# Binder variants against a Nitrosomonadales peptidase S24 and S26 domain protein

The target was a peptidase S24 and S26 domain protein from Nitrosomonadales.

Target sequence: MSPIDLIRSYKRKQHSNVEEIFVRVSNKSADIPLFNHKVSAGFPSPAADHVEVRLSADQYLVKNPTATYFVRVKGDSMINAGIFNGDVLVVDRSLDPSIGQIILAEIDGEFTVKYLGQNQLVPANPLYQSMRFDDADTVALIGVVTGSMRKFL

Starting minibinder sequence: SHNPISLLLAAGPDPGGYEKQNRNFRMAMFTLRNKLEDKAEREGLSKDMEKAFELIDKKYDAIKKKFKKKDPKAYKDALTLLEAVQKVVESN

Predicted structure:
């Protein structure tokens, strides 16, 4: 195989929508105040109705730090699930995948994020075909997508 | 972004973690292959990049098998390959 054919082979993997996989680094992000305004049905006390809740993006998104990867998505095969090119997904390896969940899988050496179906991975875009496990040489279900992050700037 | 080798470092050298180490190795290599492909597309395929692709072709499957057989050298071999490829990815 020529070097150019090798490059094209790597770029023609139609079902992979994973660009990069990250190990979580212990964060130094500041807590961000999250104000939770509650209105009770009766005569609410202003002090009782207003509770300052602080939120760390890392703590909010990552429940099992030692079992968590982040995955950058490329392409649009999951656009109908609200997952867009450039998004970074939170993948928890401590959870066992179930049918209907969005999961990270490795199929024939390629990593991909799709819905888990019966004996298959299902894109959230009708322009893409499902990937049947029977058609693959190797299948590994890695973990469950539990959250996402997107930067607009 | 984070160094792809850090996936394998997070697994540690614990012999009982061969399956986790193998998975983290495959994830790290997948990331490095993507970066190497992107670099070759932007800059053209250099002699160093060709050697990196050839090294992957020679070593990758063998190292995966070493993890499956619980070979104690698998972790070091994985780091050596990842470092060699990363050096090419990061070169100017």
């Amino acid at each position: 195989m020529s070097p150019i054919d090798l490059i094209r082979s790597y770029k023609r993997k139609q079902h992979s929508n994973v660009e990069e996989i990250f190990v979580r680094v212990s964060n130094k992000s500041a807590d961000i105040p999250l104000f939770n305004h509650k209105v009770s049905a009766g005569f609410p006390s202003p002090a009782a109705d207003h509770v300052e809740v602080r939120l760390s993006a890392d703590q909010y998104l990552v429940k099992n730090p030692t079992a968590t990867y982040f995955v950058r998505v490329k392409g649009d095969s999951m656009i109908n699930a609200g997952i867009f090119n450039g998004d970074v997904l939170v993948v928890d390896r401590s959870l066992d995948p179930s049918i209907g969940q969005i999961i990270l899988a490795e199929i024939d050496g390629e990593f991909t994020v799709k819905y888990l179906g019966q004996n298959q991975l299902v894109p959230a875009n009708p322009l893409y075909q499902s990937m049947r496990f029977d058609d693959a040489d190797t299948v590994a279900l890695i973990g469950v997508v539990t959250g996402s992050m997107r930067k607009f700037l | 972004s984070h160094n792809p080798i850090s996936l394998l470092l997070a697994a540690g050298p614990d012999p009982g973690g061969y399956e986790k180490q193998n998975r983290n190795f495959r994830m790290a290599m997948f990331t490095l292959r993507n970066k190497l492909e992107d670099k070759a597309e932007r800059e053209g395929l250099s002699k160093d990049m060709e050697k990196a692709f050839e090294l992957i072709d020679k070593k990758y499957d063998a190292i995966k098998k070493k993890f499956k057989k619980k070979d104690p050298k698998a972790y070091k071999d994985a780091l050596t390959l990842l470092e060699a490829v990363q050096k090419v990815v990061e070169s100017n």

All structures and binding outcomes described here were computed predictions, and none was measured experimentally.

## 1. L7P and E50Q

The first candidate combined L7P and E50Q, which tended to worsen predicted binding. In the starting binder, Leu7 of helix 1 lay against target Ile21, Phe22, Val23 and Tyr69, while Glu50 of helix 3 met target Pro3. The candidate could not be placed reliably on the target. Proline may have distorted helix 1, but the edits were not separated. The starting design remained the running best.

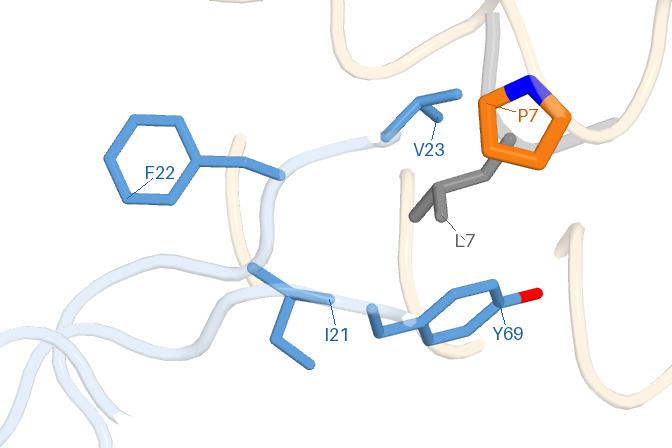
L7P is shown with the old side chain in gray, the new one in orange, and target Ile21, Phe22, Val23 and Tyr69 in blue. Only one of the repeated predictions is pictured each time, with dashes for its possible hydrogen bonds; only those that persist from model to model count as bonds in the text.

## 2. R23M and N34Y

The predicted effect of R23M with N34Y was strongly detrimental, and neither was kept. In binder helix 2, Arg23 had sat near the like-charged target Arg93, and Asn34 had hydrogen-bonded to the backbone of target Glu19. No dependable complex emerged. Losing that bond to a bulky ring may have outweighed any relief of repulsion.

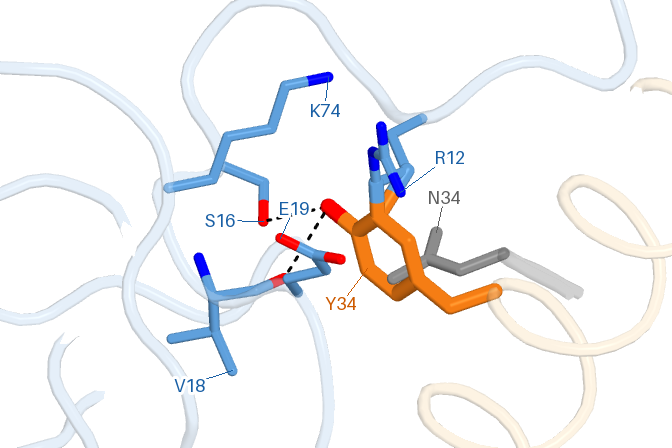
N34Y is shown near target Ser16, Val18 and Glu19.

## 3. M27I and T31H

The M27I and T31H candidate was predicted to bind much less strongly and was dropped. In helix 2, binder Met27 had nestled among target Ile21, Tyr69 and Phe111. Binder Thr31 had touched target Glu20 and hydrogen-bonded to the backbone of target Ile21. The new arrangement was uncertain, and either branched isoleucine or the larger histidine could have spoiled the fit.

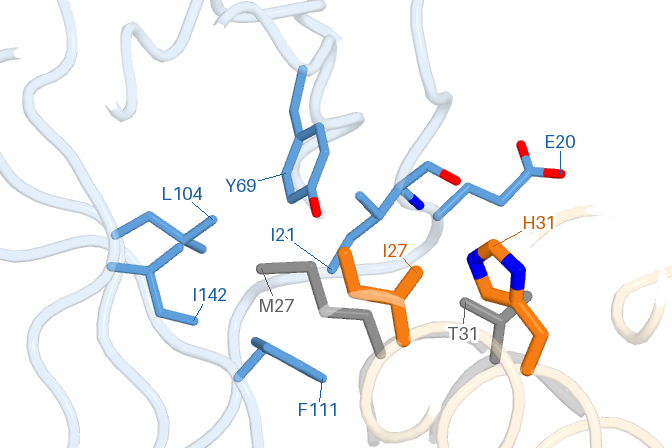
M27I and T31H are shown with target Glu20, Ile21, Tyr69 and Phe111.

## 4. M27Y

Candidate M27Y was classed as sharply lowering predicted affinity and was rejected. Although it gave no trustworthy placement, this single edit showed that binder position 27 was sensitive. Flexible methionine can bend between target Ile21, Tyr69 and Phe111, where a rigid, hydroxyl-bearing ring probably could not fit.

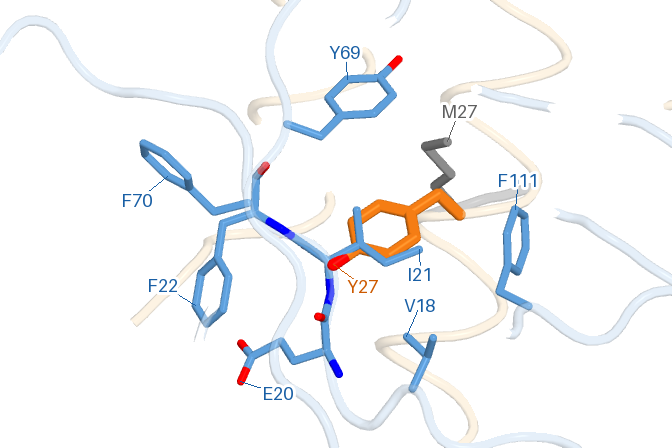
M27Y is overlaid on the earlier design's pose, near target Ile21, Tyr69 and Phe111.

## 5. F30Q and E37W

When F30Q and E37W were introduced into the running best, modelled binding declined, so both were discarded. In helix 2, binder Phe30 had covered target Val18, Glu110 and Phe111, and binder Glu37 had rested against target Tyr10 and Lys11. The new contacts could not be assigned. Polar glutamine plausibly sacrificed hydrophobic packing, though tryptophan may also have contributed.

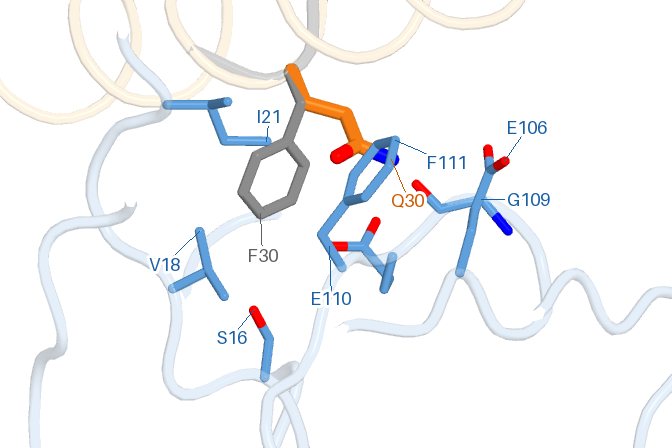
F30Q is overlaid on the earlier design's pose, beside target Val18, Glu110 and Phe111.

## 6. M27Y and F30Q

For M27Y with F30Q, the direction of predicted binding was steeply downward, and the running best stood. The original binder residues, about a helical turn apart, had both contacted target Phe111. The model again left the bound arrangement unsettled. Because M27Y alone had caused a large decline, glutamine's share could not be judged.

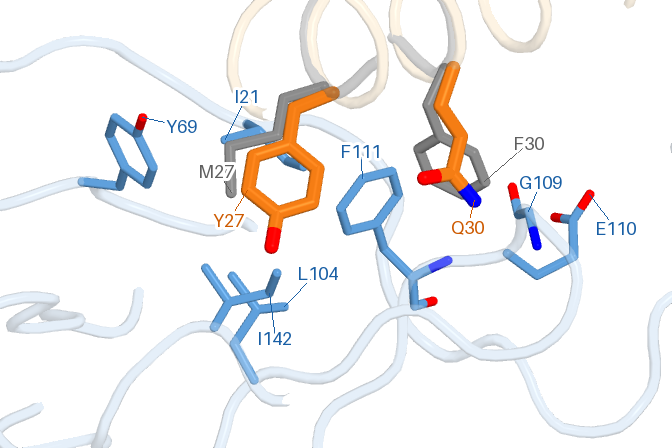
M27Y and F30Q are overlaid on the earlier design's pose, with target Ile21, Tyr69, Glu110 and Phe111.

## 7. F30L

The next candidate carried F30L, which tended to weaken predicted binding and was not retained. Leucine kept binder position 30 hydrophobic, yet no reliable complex was obtained. This suggested that target Val18, Glu110 and Phe111 favored the size or flat aromatic face of phenylalanine.

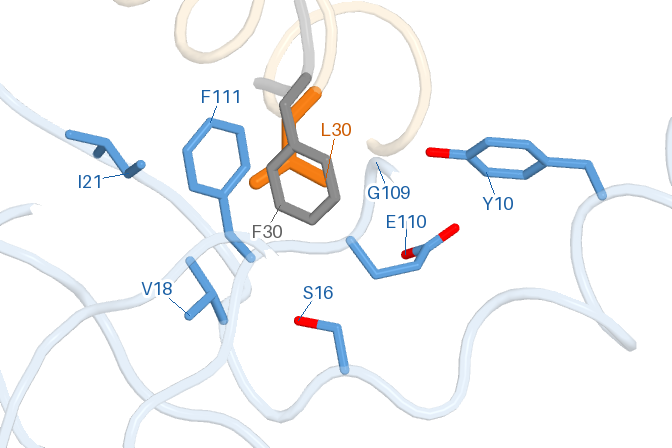
F30L is shown with target Val18, Glu110 and Phe111.

## 8. R23L

The effect of R23L on computed binding was strongly favorable, and this candidate became the running best. Binder Arg23 had held a positive charge beside target Arg93. Leucine still lay against that arginine and also reached target Phe111 and Ile142. The gain probably came from removing repulsion while covering a hydrophobic patch. By comparison, N34Y became the likelier cause of the decline in candidate 2, although methionine was never tested alone.

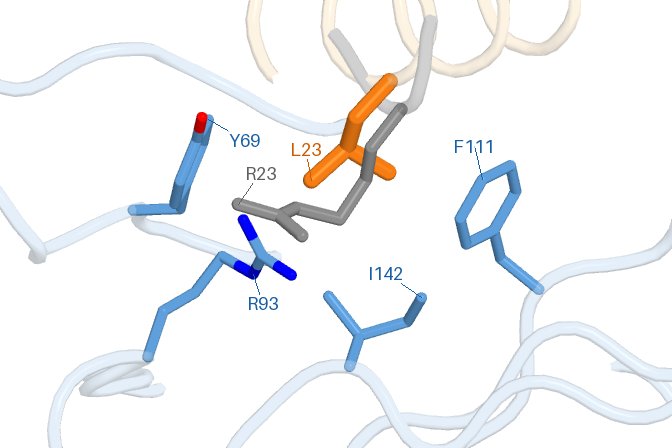
R23L is shown among target Tyr69, Arg93, Phe111 and Ile142.

## 9. L7F and N34Y

The L7F and N34Y candidate was expected to bind less strongly and was set aside. Binder Phe7 kept the same partners as leucine. Binder Tyr34 leaned on target Glu19 but lacked asparagine's hydrogen bond to its backbone. Elsewhere, binder His2 gained a hydrogen bond to the backbone of target Ile21. Both candidates containing N34Y had declined, consistent with a role for asparagine, but neither isolated that edit.

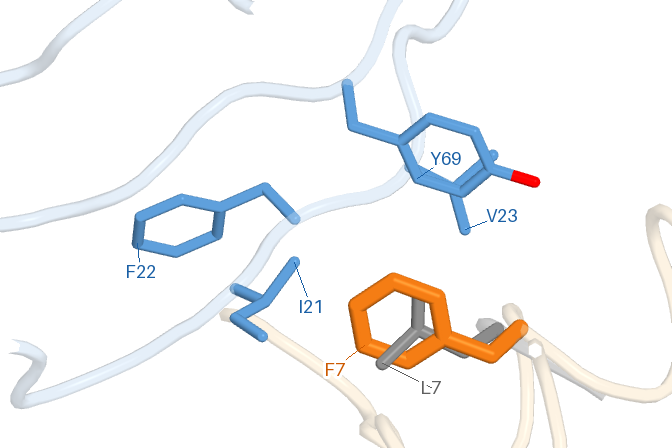
L7F is shown with target Ile21, Phe22, Val23 and Tyr69.

## 10. S6D and R33F

The candidate with S6D and R33F was classed as enhancing predicted affinity, and both edits were carried forward. In helix 1, binder Asp6 only grazed target Val23, as serine had. In helix 2, binder Phe33 replaced arginine against target Tyr10. Binder Asp57 gained contact with target Leu6, while binder Glu37 lost contact with target Tyr10. An uncharged aromatic ring may have suited that tyrosine better, but neither edit could be credited individually.

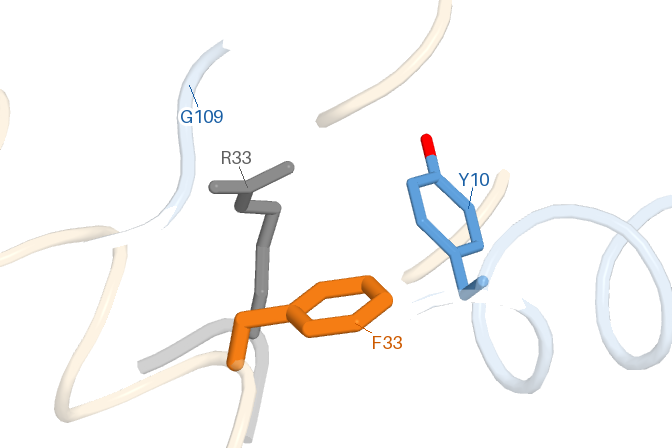
R33F is shown beside target Tyr10 and Gly109.

## 11. K35R

When K35R was introduced into the running best, predicted binding held roughly steady, and the candidate was not adopted. Lysine and arginine at this position in binder helix 2 each formed a salt bridge with target Glu20. Either positive side chain appeared adequate.

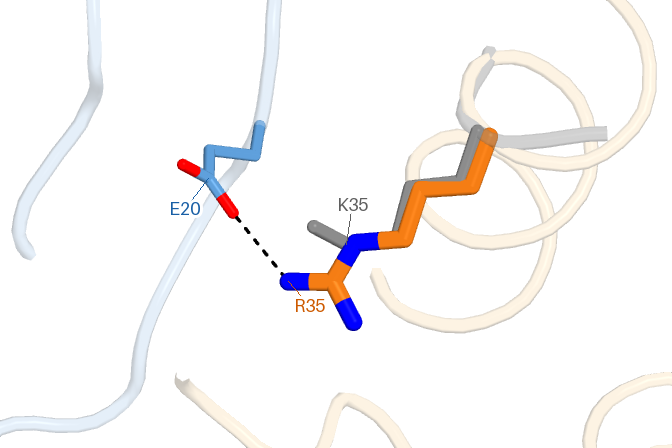
K35R is shown with target Glu20.

## 12. N24Y

With N24Y, modelled binding moved sharply downward, and the edit was rejected. Binder Asn24 in helix 2 had both rested on target Tyr69 and hydrogen-bonded to it. Tyrosine made only glancing contact with target Tyr69 and Arg93, and binder Leu7 also lost its hold on target Tyr69. The larger ring probably disturbed neighboring packing as well as removing the bond.

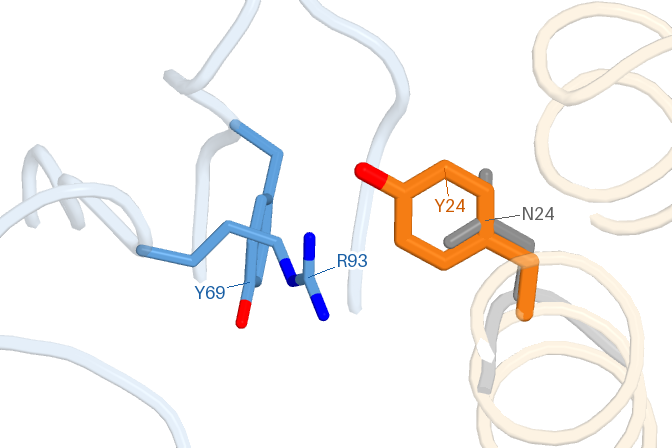
N24Y is shown near target Tyr69 and Arg93.

## 13. H2F and M27L

This candidate paired H2F with M27L, which tended to worsen predicted binding, so neither was kept. Binder Phe2, in the N-terminal loop, retained histidine's contact with target Phe22 and added target Val23. Binder Leu27 kept methionine's partners, but binder Leu23 lost contact with target Phe111. A branched residue at position 27 may have shifted nearby packing, although the contacts did not clearly explain the decline.

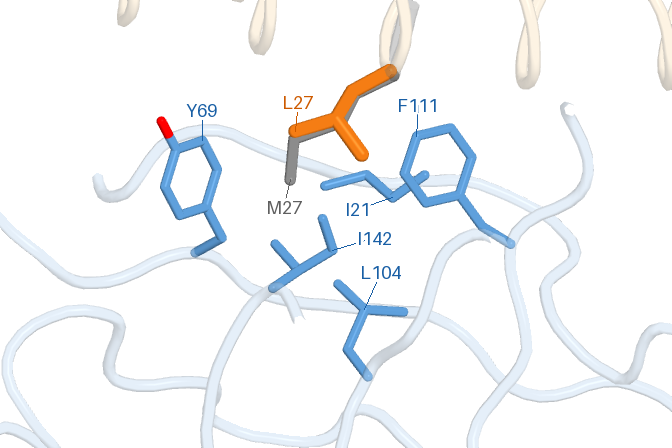
M27L is shown among target Ile21, Tyr69, Leu104, Phe111 and Ile142.

## 14. A10I

The predicted effect of A10I was about neutral, leaving the running best unchanged. In binder helix 1, alanine and isoleucine both touched target Val23, so the added bulk found no new partner. Elsewhere, binder Asp57 lost contact with target Leu6.

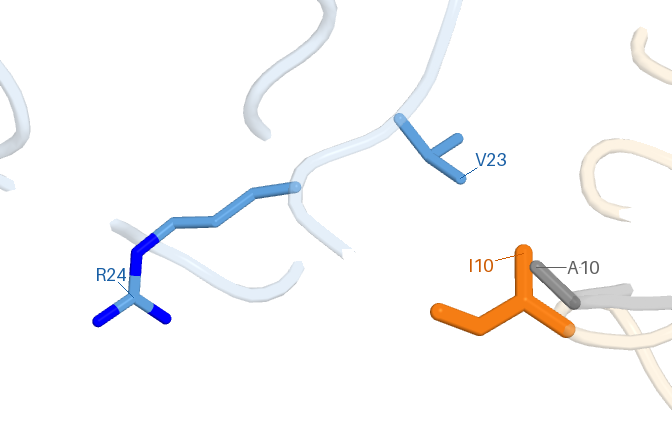
A10I is shown beside target Val23 and Arg24.

## 15. K20L and K35R

The K20L and K35R candidate was predicted to bind more strongly and became the running best. In helix 2, binder Lys20 had skimmed target Thr66 and Tyr69, whereas leucine lightly brushed target Tyr69 and Arg93. Binder Arg35 preserved the salt bridge to target Glu20. Binder Glu41 gained a salt bridge to target Lys11, and binder Ala10 lost contact with target Val23.

Since K35R alone had been neutral, the gain probably depended on K20L, alone or in combination. Removing another positive charge near target Arg93 was a plausible reason, as leucine's direct contacts were marginal.

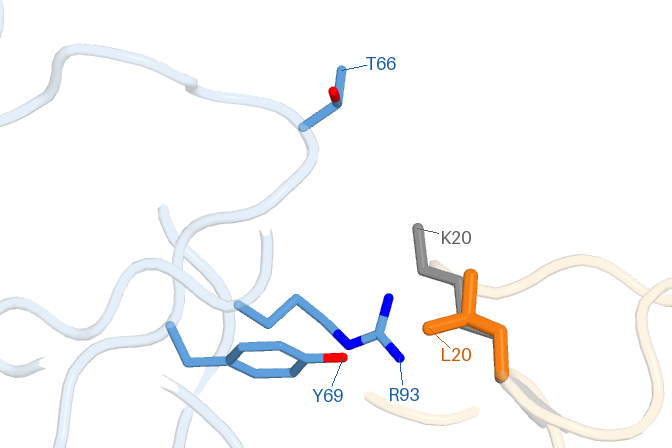
K20L is shown with target Thr66, Tyr69 and Arg93.

## 16. I56V

Candidate I56V was classed as roughly preserving predicted affinity and was not carried forward. Binder Ile56 in helix 3 had made no consistent target contact, and valine scarcely reached target Tyr10. A conservative edit at the rim of the interface apparently mattered little.

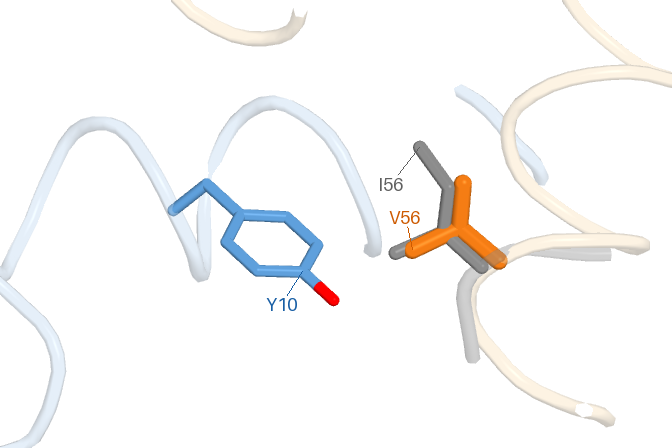
I56V is shown near target Tyr10.

## 17. L23V and F30V

When L23V and F30V were introduced into the running best, predicted binding fell steeply, and both were discarded. Binder Val23 kept target Ile142 but lost Arg93, while binder Val30 kept target Phe111 but lost Val18 and Glu110. The salt bridge to target Lys11 passed from binder Glu41 to Glu37. Binder Asp57 gained contact with target Tyr10, and binder Leu45 lost target Ile4. Valine is short and poorly suited to helices, which could explain the decline, though the edits were not separated.

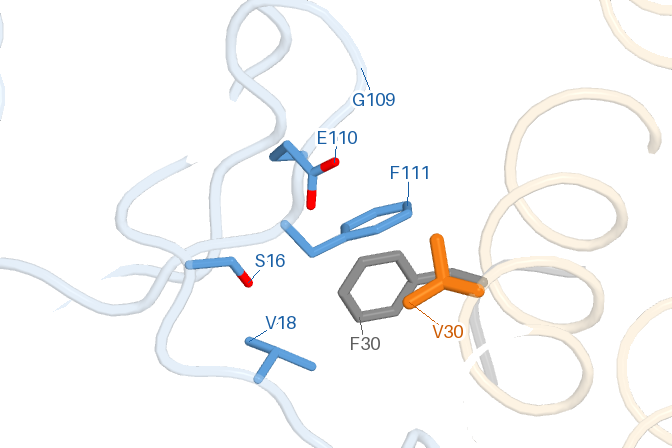
F30V is shown with target Val18, Glu110 and Phe111.

## Overall best and target preferences

Candidate 15 was the overall best. It carried S6D, K20L, R23L, R33F and K35R, had a confidently modelled interface, and ranked far above the start in predicted binding.

Final sequence: SHNPIDLLLAAGPDPGGYELQNLNFRMAMFTLFNRLEDKAEREGLSKDMEKAFELIDKKYDAIKKKFKKKDPKAYKDALTLLEAVQKVVESN

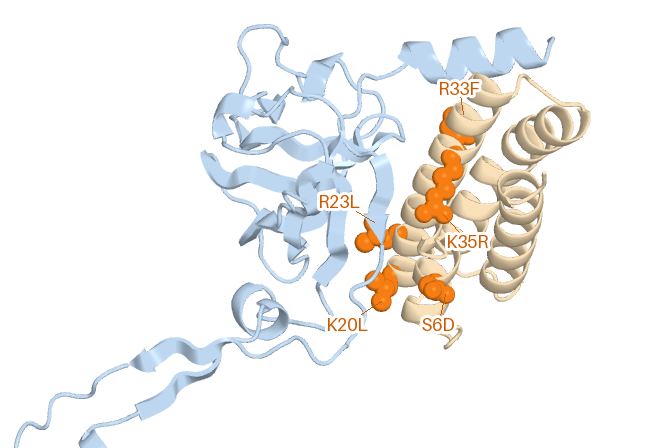
The final complex is shown with the target in pale blue, the binder in pale orange, and side chains that differ from the start as orange spheres.

The predictions favored an interface centered on binder helix 2. Its hydrophobic core comprised leucine at position 23 against target Arg93 and Ile142, flexible methionine at 27 among target Ile21, Tyr69 and Phe111, and aromatic phenylalanine at 30 over target Val18, Glu110 and Phe111. Beside these, compact Asn24 hydrogen-bonded to target Tyr69. Single edits supported each of these preferences.

Evidence for the surrounding positions came mainly from paired edits or contacts alone. It pointed to an uncharged residue at binder position 20, binder Leu7 against the target's Ile21 to Val23 stretch, and binder Phe33 against target Tyr10. The small polar binder residues Thr31 and Asn34 bonded to the target backbone. Binder Arg26, Arg35 and Glu41 complemented the charges of target Glu106, Glu20 and Lys11, respectively, with lysine serving about as well at 35. Binder Leu45 and Phe53 supplied hydrophobic cover for target Ile7.

The predictions disfavored positive charge beside target Arg93, tyrosine at binder positions 24 or 27, and smaller, nonaromatic residues at 30. With less certainty, because the edits came in pairs, they also argued against proline or phenylalanine at 7, valine at 23, branched residues at 27, and rings in place of the hydrogen-bonding side chains at 31 and 34.